The target is 4a-hydroxytetrahydrobiopterin dehydratase from Piscirickettsiaceae. Its binding site pairs the edge of a beta sheet with a neighbouring helix. Every structure and every effect on binding described here is predicted by computation, not measured.

Target sequence: MSPKWKQRDKAGTLEARYEFASFDVLREFLDEVAEVAETVGHHPNLSFGREHVSVIIYAHEQSGLSDIDFALAQGIDGALLKVTQETAE

The starting design is an 88-residue minibinder: SSYREIEFEVDGRRVVLRVSRKGDPLPYPDDPDPDEYHFRFRLRDGSRVEVVVRADGSIEVEIEGDIEDALRVALEFVEQVIELLRER

Predicted starting complex, target first:
């Protein structure tokens, strides 16, 4: 899990914010995030504009943050790397 | 002032966008802020999308629930709004 994630144990959330140079890259990132969510079986709350994305992962289990939440965050980290490498071309 | 309505279908849901010919969005009836247009729709899986388009051209989207279909709907809508704003 990258240092972009802010872990809030009381709220049971993982929170991150991303900035993008263009909407095209942002869109590709969100497409990848959707794939990650489906693969992991856990979906984040998303908000976004033309150049930013904010992600909140609410604890999947009632007891608090667990492996599935961190797996989702790690997958989203991978999504970011994938689209920033692809758009560099 | 005049406005145009553009109706399109995204992921089986009909969506209507109001835009001004001058590029300034018109106020939507269920929001008292004249500088903002709010679009709300709910998908069959119960997920929800809210899009806010402001007079300055800024856009904010919020998605709750399963994001796969909701994100597709939201992105298609936003891309059409962006394209319309470019043509002004």
């Amino acid at each position: 899990m990258s240092p972009k994630w802010k872990q809030r144990d009381k709220a049971g959330t993982l929170e991150a914010r991303y900035e993008f140079a263009s909407f095209d890259v942002l869109r590709e990132f969100l497409d990848e995030v959707a794939e990650v969510a489906e693969t992991v079986g856990h979906h984040p709350n998303l908000s976004f504009g033309r150049e930013h994305v904010s992600v909140i992962i609410y604890a999947h289990e009632q007891s608090g943050l667990s492996d599935i939440d961190f797996a989702l965050a790690q997958g989203i980290d991978g999504a970011l790397l994938k689209v920033t490498q692809e758009t560099a071309e | 002032s005049s406005y145009r309505e553009i109706e399109f279908e995204v992921d089986g849901r009909r969506v209507v966008l109001r835009v001004s010919r001058k590029g300034d969005p018109l106020p939507y009836p269920d929001d008292p802020d004249p500088d903002e247009y709010h679009f709300r729709f709910r998908l069959r899986d119960g997920s929800r999308v809210e899009v806010v388009v402001r007079a300055d051209g800024s856009i904010e989207v919020e998605i709750e629930g399963d994001i796969e279909d909701a994100l597709r709907v939201a992105l298609e809508f936003v891309e059409q709004v962006i394209e319309l704003l470019r043509e002004r």

Binder Val61 and Ile63 form backbone hydrogen bonds with target Phe48 and Leu46, joining the two sheets. The binder's helix lies alongside, reaching from target His43 to Phe23. Each variant is made from and compared with the template, the best design so far. Replaced residues always belong to the binder, and the partners they touch belong to the target.

The first variant is Glu68Leu + Glu79Asn. In the binder's helix, Glu68 sits near the like-charged Glu38, and Glu79 forms a salt bridge with Arg27. Predicted affinity is about the same, so the template stays. Leu68 rests against Glu38, while Asn79 only grazes Arg27. Relieving a repulsion may offset losing an attraction, or neither may matter much.

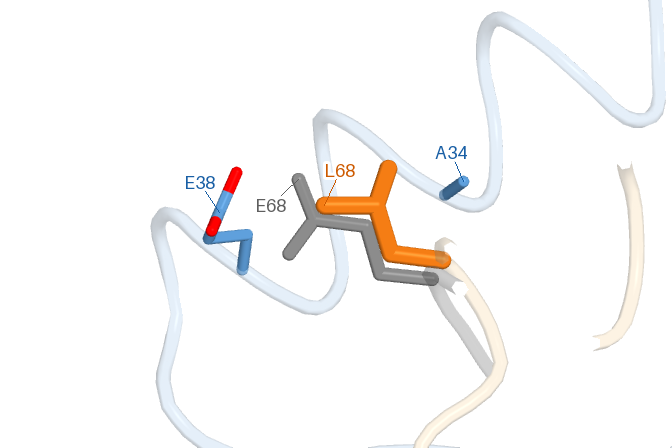
Glu68Leu near target Ala34 and Glu38, with the old side chain gray, the new one orange and target residues blue. These views use one predicted model apiece and draw its polar contacts as dashes; the text follows the consensus of the predictions, so the two can differ.

Glu68Leu + Leu85Ile again removes the charge beside Glu38 and alters a helix residue with no steady contact. The modelled interface is no better or worse, and neither replacement is kept. Leu68 meets Glu38, and Ile85 brushes Arg50. With the Arg27 salt bridge intact this time, the repulsion appears to cost little.

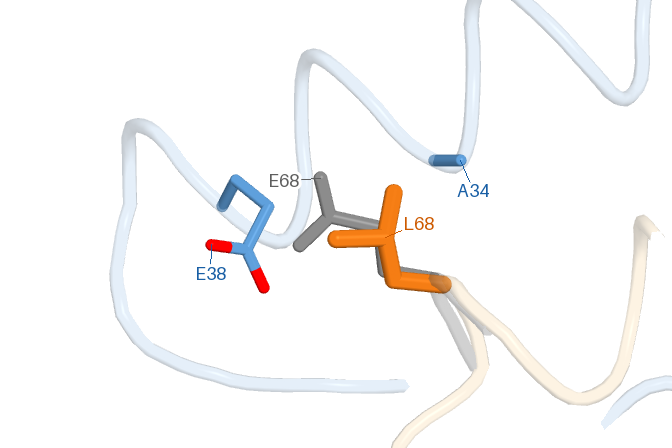
Glu68Leu beside target Ala34 and Glu38.

In Asp66Ser + Leu71Asn, the loop aspartate lies against His43, and the helix leucine against Leu30, Leu46 and Phe48. Predicted binding holds level, leaving the template unchanged. Ser66 hardly reaches His43, and Asn71 hydrogen-bonds to the backbone of Leu30. That bond, with new packing by binder Ala74, Leu75 and Glu79, may compensate for the lost leucine.

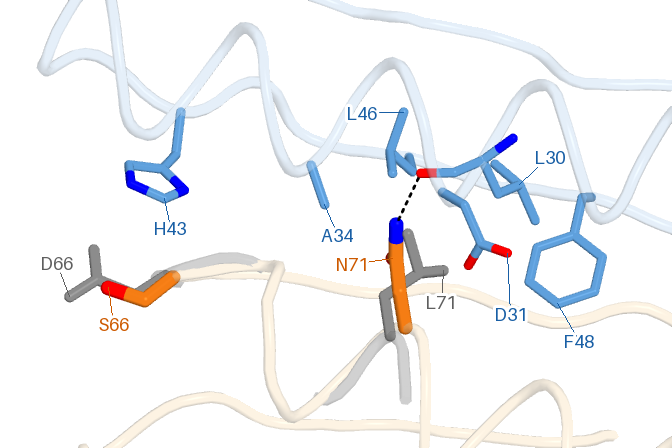
Leu71Asn and Asp66Ser with target Leu30, His43, Leu46 and Phe48.

Tyr37Gln + Asp66Lys combines a strand position lacking steady target contact with the loop position beside His43. This is predicted to boost binding, and the variant becomes the template. Gln37 also makes no steady contact, and Lys66 still leans on His43, so contacts do not explain the gain. A positive charge may suit the region around target Glu38, but neither replacement is tested alone.

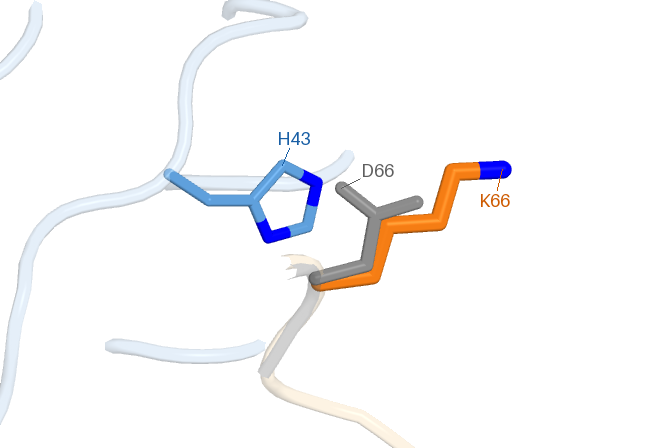
Asp66Lys next to target His43.

Ile63Phe + Gly65Ile alters the strand residue paired with Leu46 and a loop glycine that skims His43 and Pro44. Predicted affinity decreases sharply, and the pair is dropped. No reliable bound arrangement emerges. The ring could crowd the strand pairing, or isoleucine could strain a turn that needs glycine's flexibility.

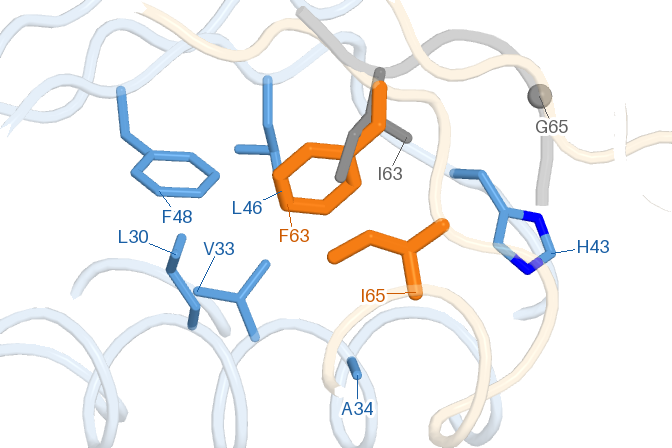
Ile63Phe and Gly65Ile near target Leu30, His43, Leu46 and Phe48.

Ile59Val + Ala74His shortens a strand residue resting on Arg50 and enlarges a helix residue that just reaches Phe48. By the model, this variant is far less likely to bind, and it is set aside. Its position on the target is uncertain. Histidine may not fit beside Phe48, though weaker packing at Arg50 could contribute.

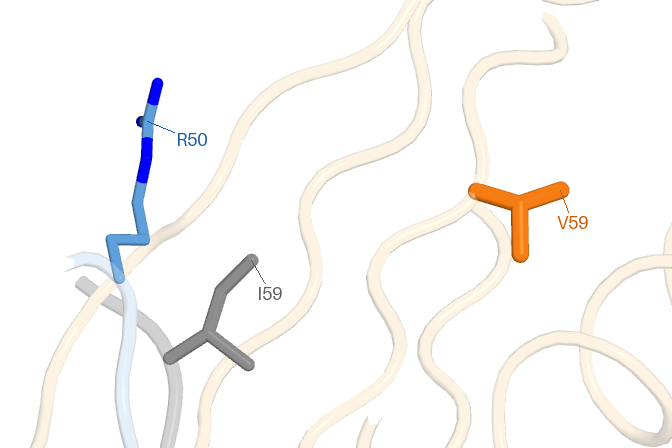
Ile59Val by target Arg50, overlaid on the template's pose.

Ile67Met + Ala74Ile changes the same alanine and a helix isoleucine nestled among Val33, Ala34, Ala37, His43, Pro44 and Leu46. The modelled interface deteriorates severely, so the template stands. There is no dependable pose to inspect, but a second setback with a larger residue 74 suggests limited room there.

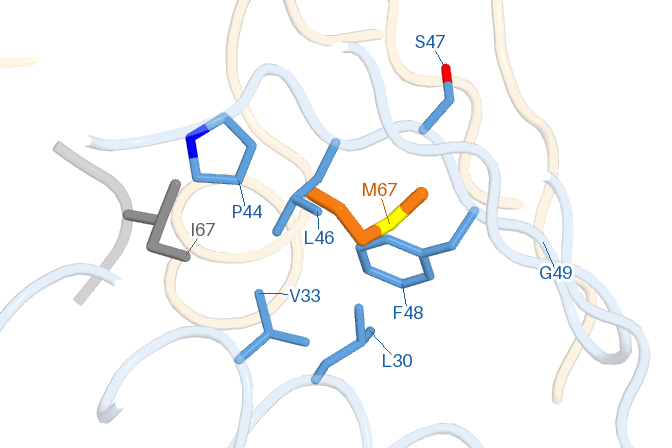
Ile67Met near target Val33, Pro44 and Leu46, overlaid on the template's pose.

Ala74Tyr + Ile82Tyr puts rings in place of the alanine near Phe48 and a helix isoleucine touching Phe23 and Arg50. It is expected to reduce affinity greatly and is discarded. Tyr74 contacts Phe23, Phe48 and Gly49, but Tyr82 scarcely meets Arg50. Binder residues 66 and 67 also lose contacts with His43 and Ala37. Added bulk may lever the helix out of place, so new local contacts need not help overall.

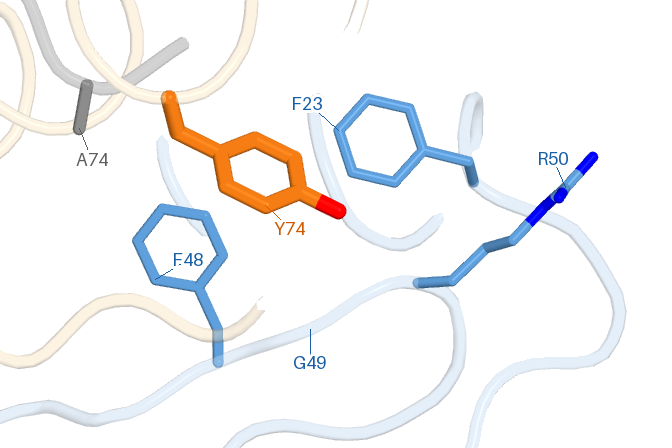
Ala74Tyr among target Phe23, Phe48, Gly49 and Arg50.

Glu64Gln + Ile67Met neutralizes a strand residue grazing Asn45 and revisits the pocket beside Val33 and Leu46. Predicted affinity barely moves, and the template is retained. Gln64 remains peripheral. Met67 keeps much of the pocket packing and the backbone hydrogen bond to His43. Methionine therefore seems tolerable, pointing to Ala74Ile as the earlier problem.

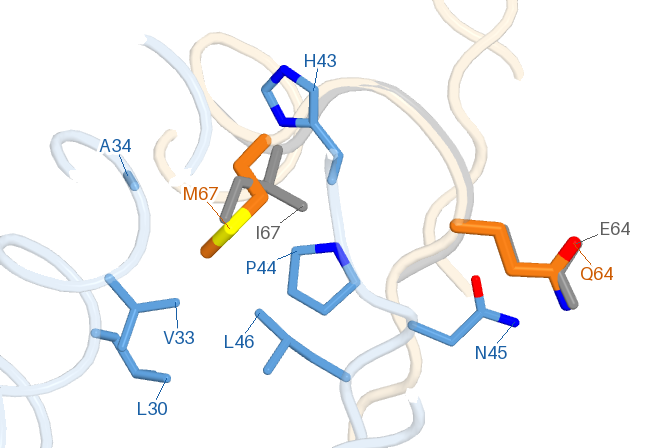
Ile67Met and Glu64Gln with target Val33, Ala34, Asn45 and Leu46.

Ile67Ser + Leu75His replaces the pocket isoleucine and a helix leucine that contacts Phe23, Arg27 and Phe48. The pair is predicted to diminish binding drastically and is not kept. The model finds no convincing placement, plausibly because two hydrophobic anchors become polar at once.

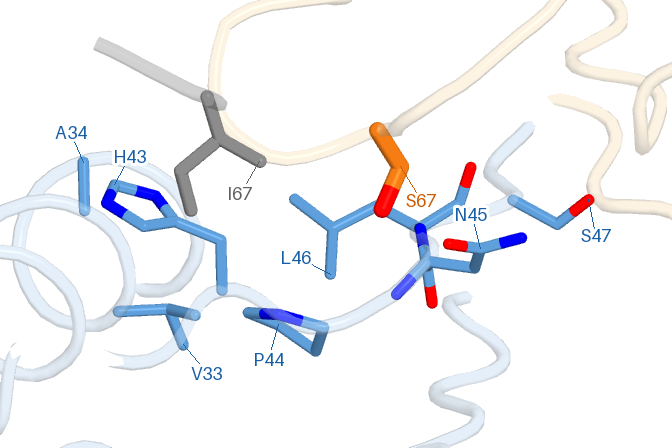
Ile67Ser near target Val33, Ala34 and Leu46, overlaid on the template's pose.

Lys66Gly + Ile67Gly removes the side chains against His43 and in the adjacent pocket. Predicted affinity decreases, so the template remains. Gly66 forms a backbone hydrogen bond to His43, but Gly67 has no steady contact. An empty pocket and a floppier start to the helix are likely costs.

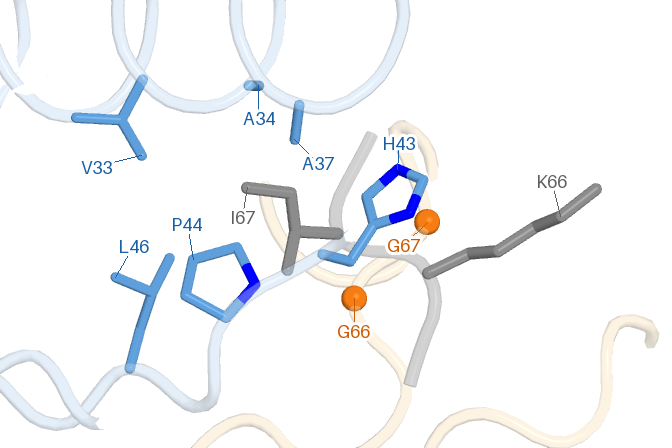
Ile67Gly and Lys66Gly beside target Val33, Ala34, His43 and Leu46.

Leu71Met + Ala74Leu alters the leucine lying on Leu30 and Phe48, along with the alanine a turn away. The modelled interface deteriorates badly, and both are rejected. No trustworthy pose results. Position 71 has already accepted asparagine, whereas every enlargement at 74 has accompanied a steep decline, making Leu74 the likelier cause.

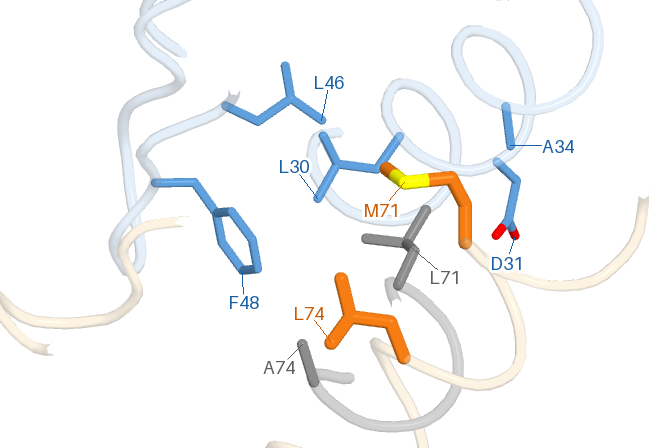
Leu71Met and Ala74Leu near target Leu30, Leu46 and Phe48.

Ala74Gly + Leu75Phe shrinks the residue near Phe48 and enlarges its neighbour, which touches Phe23, Arg27 and Phe48. The combination is expected to enhance affinity and becomes the template. Gly74 still only skims Phe48, while Phe75 keeps the leucine's partners and adds Leu30. Binder Arg72 gains a salt bridge to Asp31, and binder Glu60 and Val78 pack against His52 and Phe48, respectively, though Ile67 leaves Ala37. The ring probably fills this hydrophobic patch better, perhaps with glycine making room, but their contributions cannot be separated.

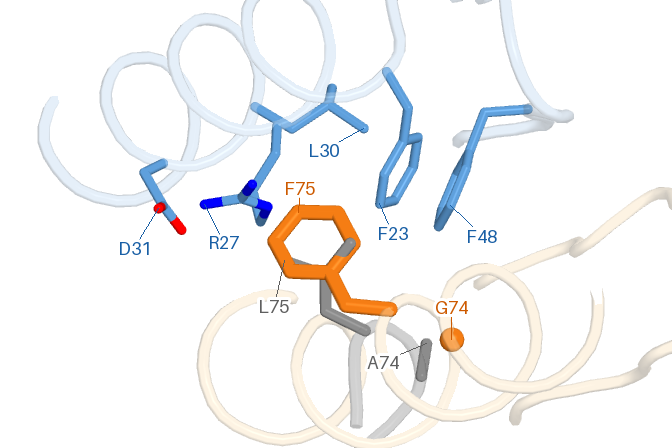
Leu75Phe and Ala74Gly against target Phe23, Arg27, Leu30 and Phe48.

Glu64Arg + Ile67Leu reverses the charge that brushes Asn45 and reshapes the pocket residue. By the model, binding is about as likely as before, and the template stays. Arg64 hardly touches Asn45, and Leu67 keeps the same packing partners. The pocket seems to accept similarly sized hydrophobic residues.

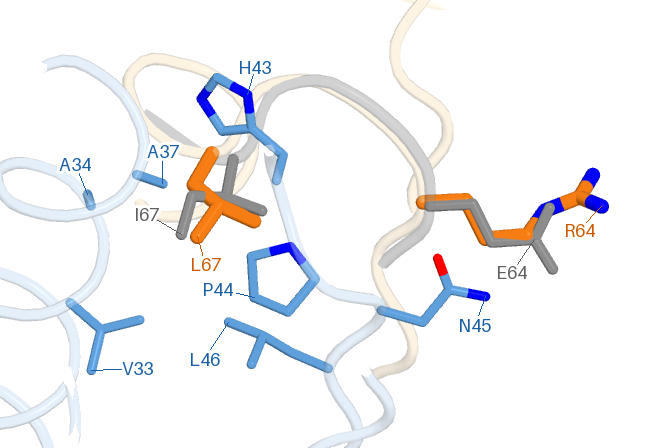
Ile67Leu and Glu64Arg with target Val33, His43, Asn45 and Leu46.

Lys66Arg + Glu79Asp preserves both charges, one beside His43 and the other on a residue touching Phe23 and bridging to Arg27. Predicted binding is essentially unchanged, so neither is adopted. Arg66 adds a salt bridge to Glu38. Asp79 keeps its bridge but loses Phe23, and binder Val78 loses Phe48. These gains and losses may cancel.

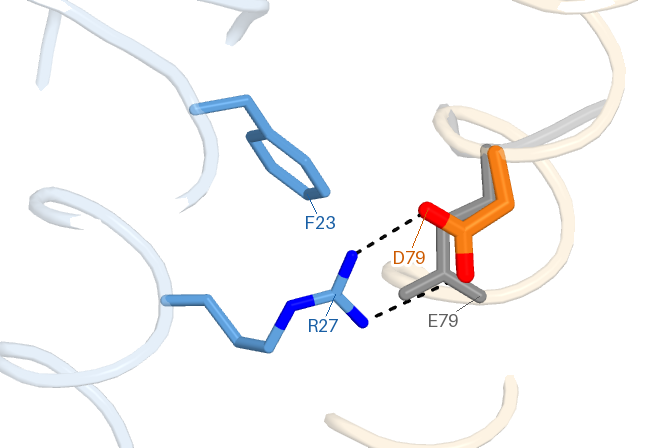
Glu79Asp beside target Phe23 and Arg27.

Ile59Ala + Lys66Arg changes the residues resting on Arg50 and His43. This variant is less likely to bind, by the model, and is dropped. Arg66 again bridges to Glu38, but Ala59 only grazes Phe48, Gly49 and Arg50. Since Arg66 appeared harmless in the previous pair, lost packing at 59 is the probable cause.

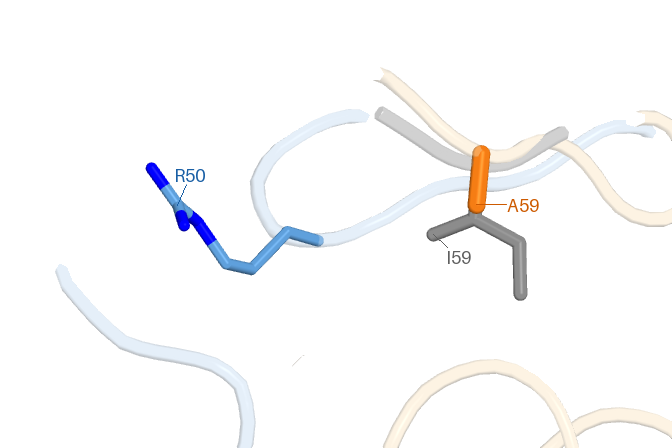
Ile59Ala next to target Arg50.

Ile67Leu + Glu79Asp alters the pocket residue and the partner of Arg27. The modelled interface is on a par with the template, which is kept. Leu67 preserves the pocket packing and Asp79 the salt bridge, although binder Val78 loses Phe48 and Arg50. Keeping each position's chemistry apparently suffices.

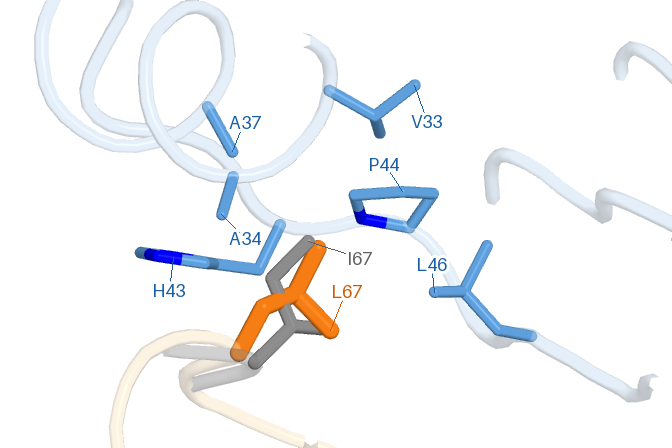
Ile67Leu among target Val33, Ala34, His43, Pro44 and Leu46.

The best design overall carries Tyr37Gln + Asp66Lys + Ala74Gly + Leu75Phe. Its interface is confidently modelled, and it is predicted to bind far better than the starting design.

Its sequence is: SSYREIEFEVDGRRVVLRVSRKGDPLPYPDDPDPDEQHFRFRLRDGSRVEVVVRADGSIEVEIEGKIEDALRVGFEFVEQVIELLRER

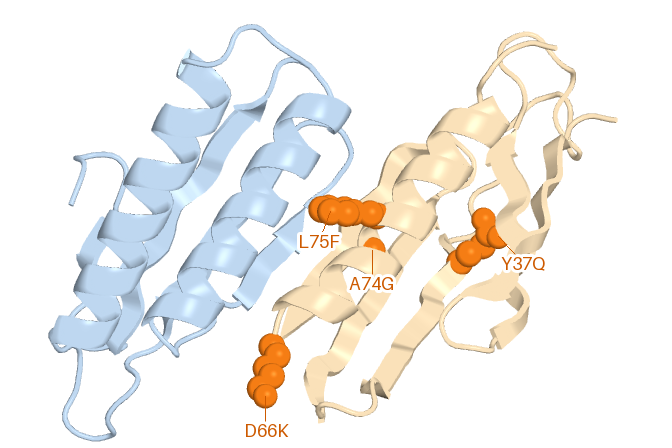
The final complex, with the target pale blue, the binder pale orange and side chains changed from the start as orange spheres.

The predictions favor a binder that pairs its strand residues 61 and 63 with target Phe48 and Leu46 and lays a hydrophobic helix face alongside. Binder position 67 suits isoleucine, leucine or methionine in the pocket by Val33 and Leu46. Phenylalanine at 75, together with glycine at 74, suits the patch of Phe23, Leu30 and Phe48. The best design also keeps isoleucine at 59 and 82 against Arg50. Around this core, it places a positive residue at 66 near His43, arginine at 72 opposite Asp31, and an acid at 79 opposite Arg27, though the charge changes tried at 64, 68 and 79 make little predicted difference. Above all, the predictions argue against anything larger than alanine at 74. They also disfavor tiny or polar residues at 67, trimming residue 59, and adding bulk at 63 and 65 together.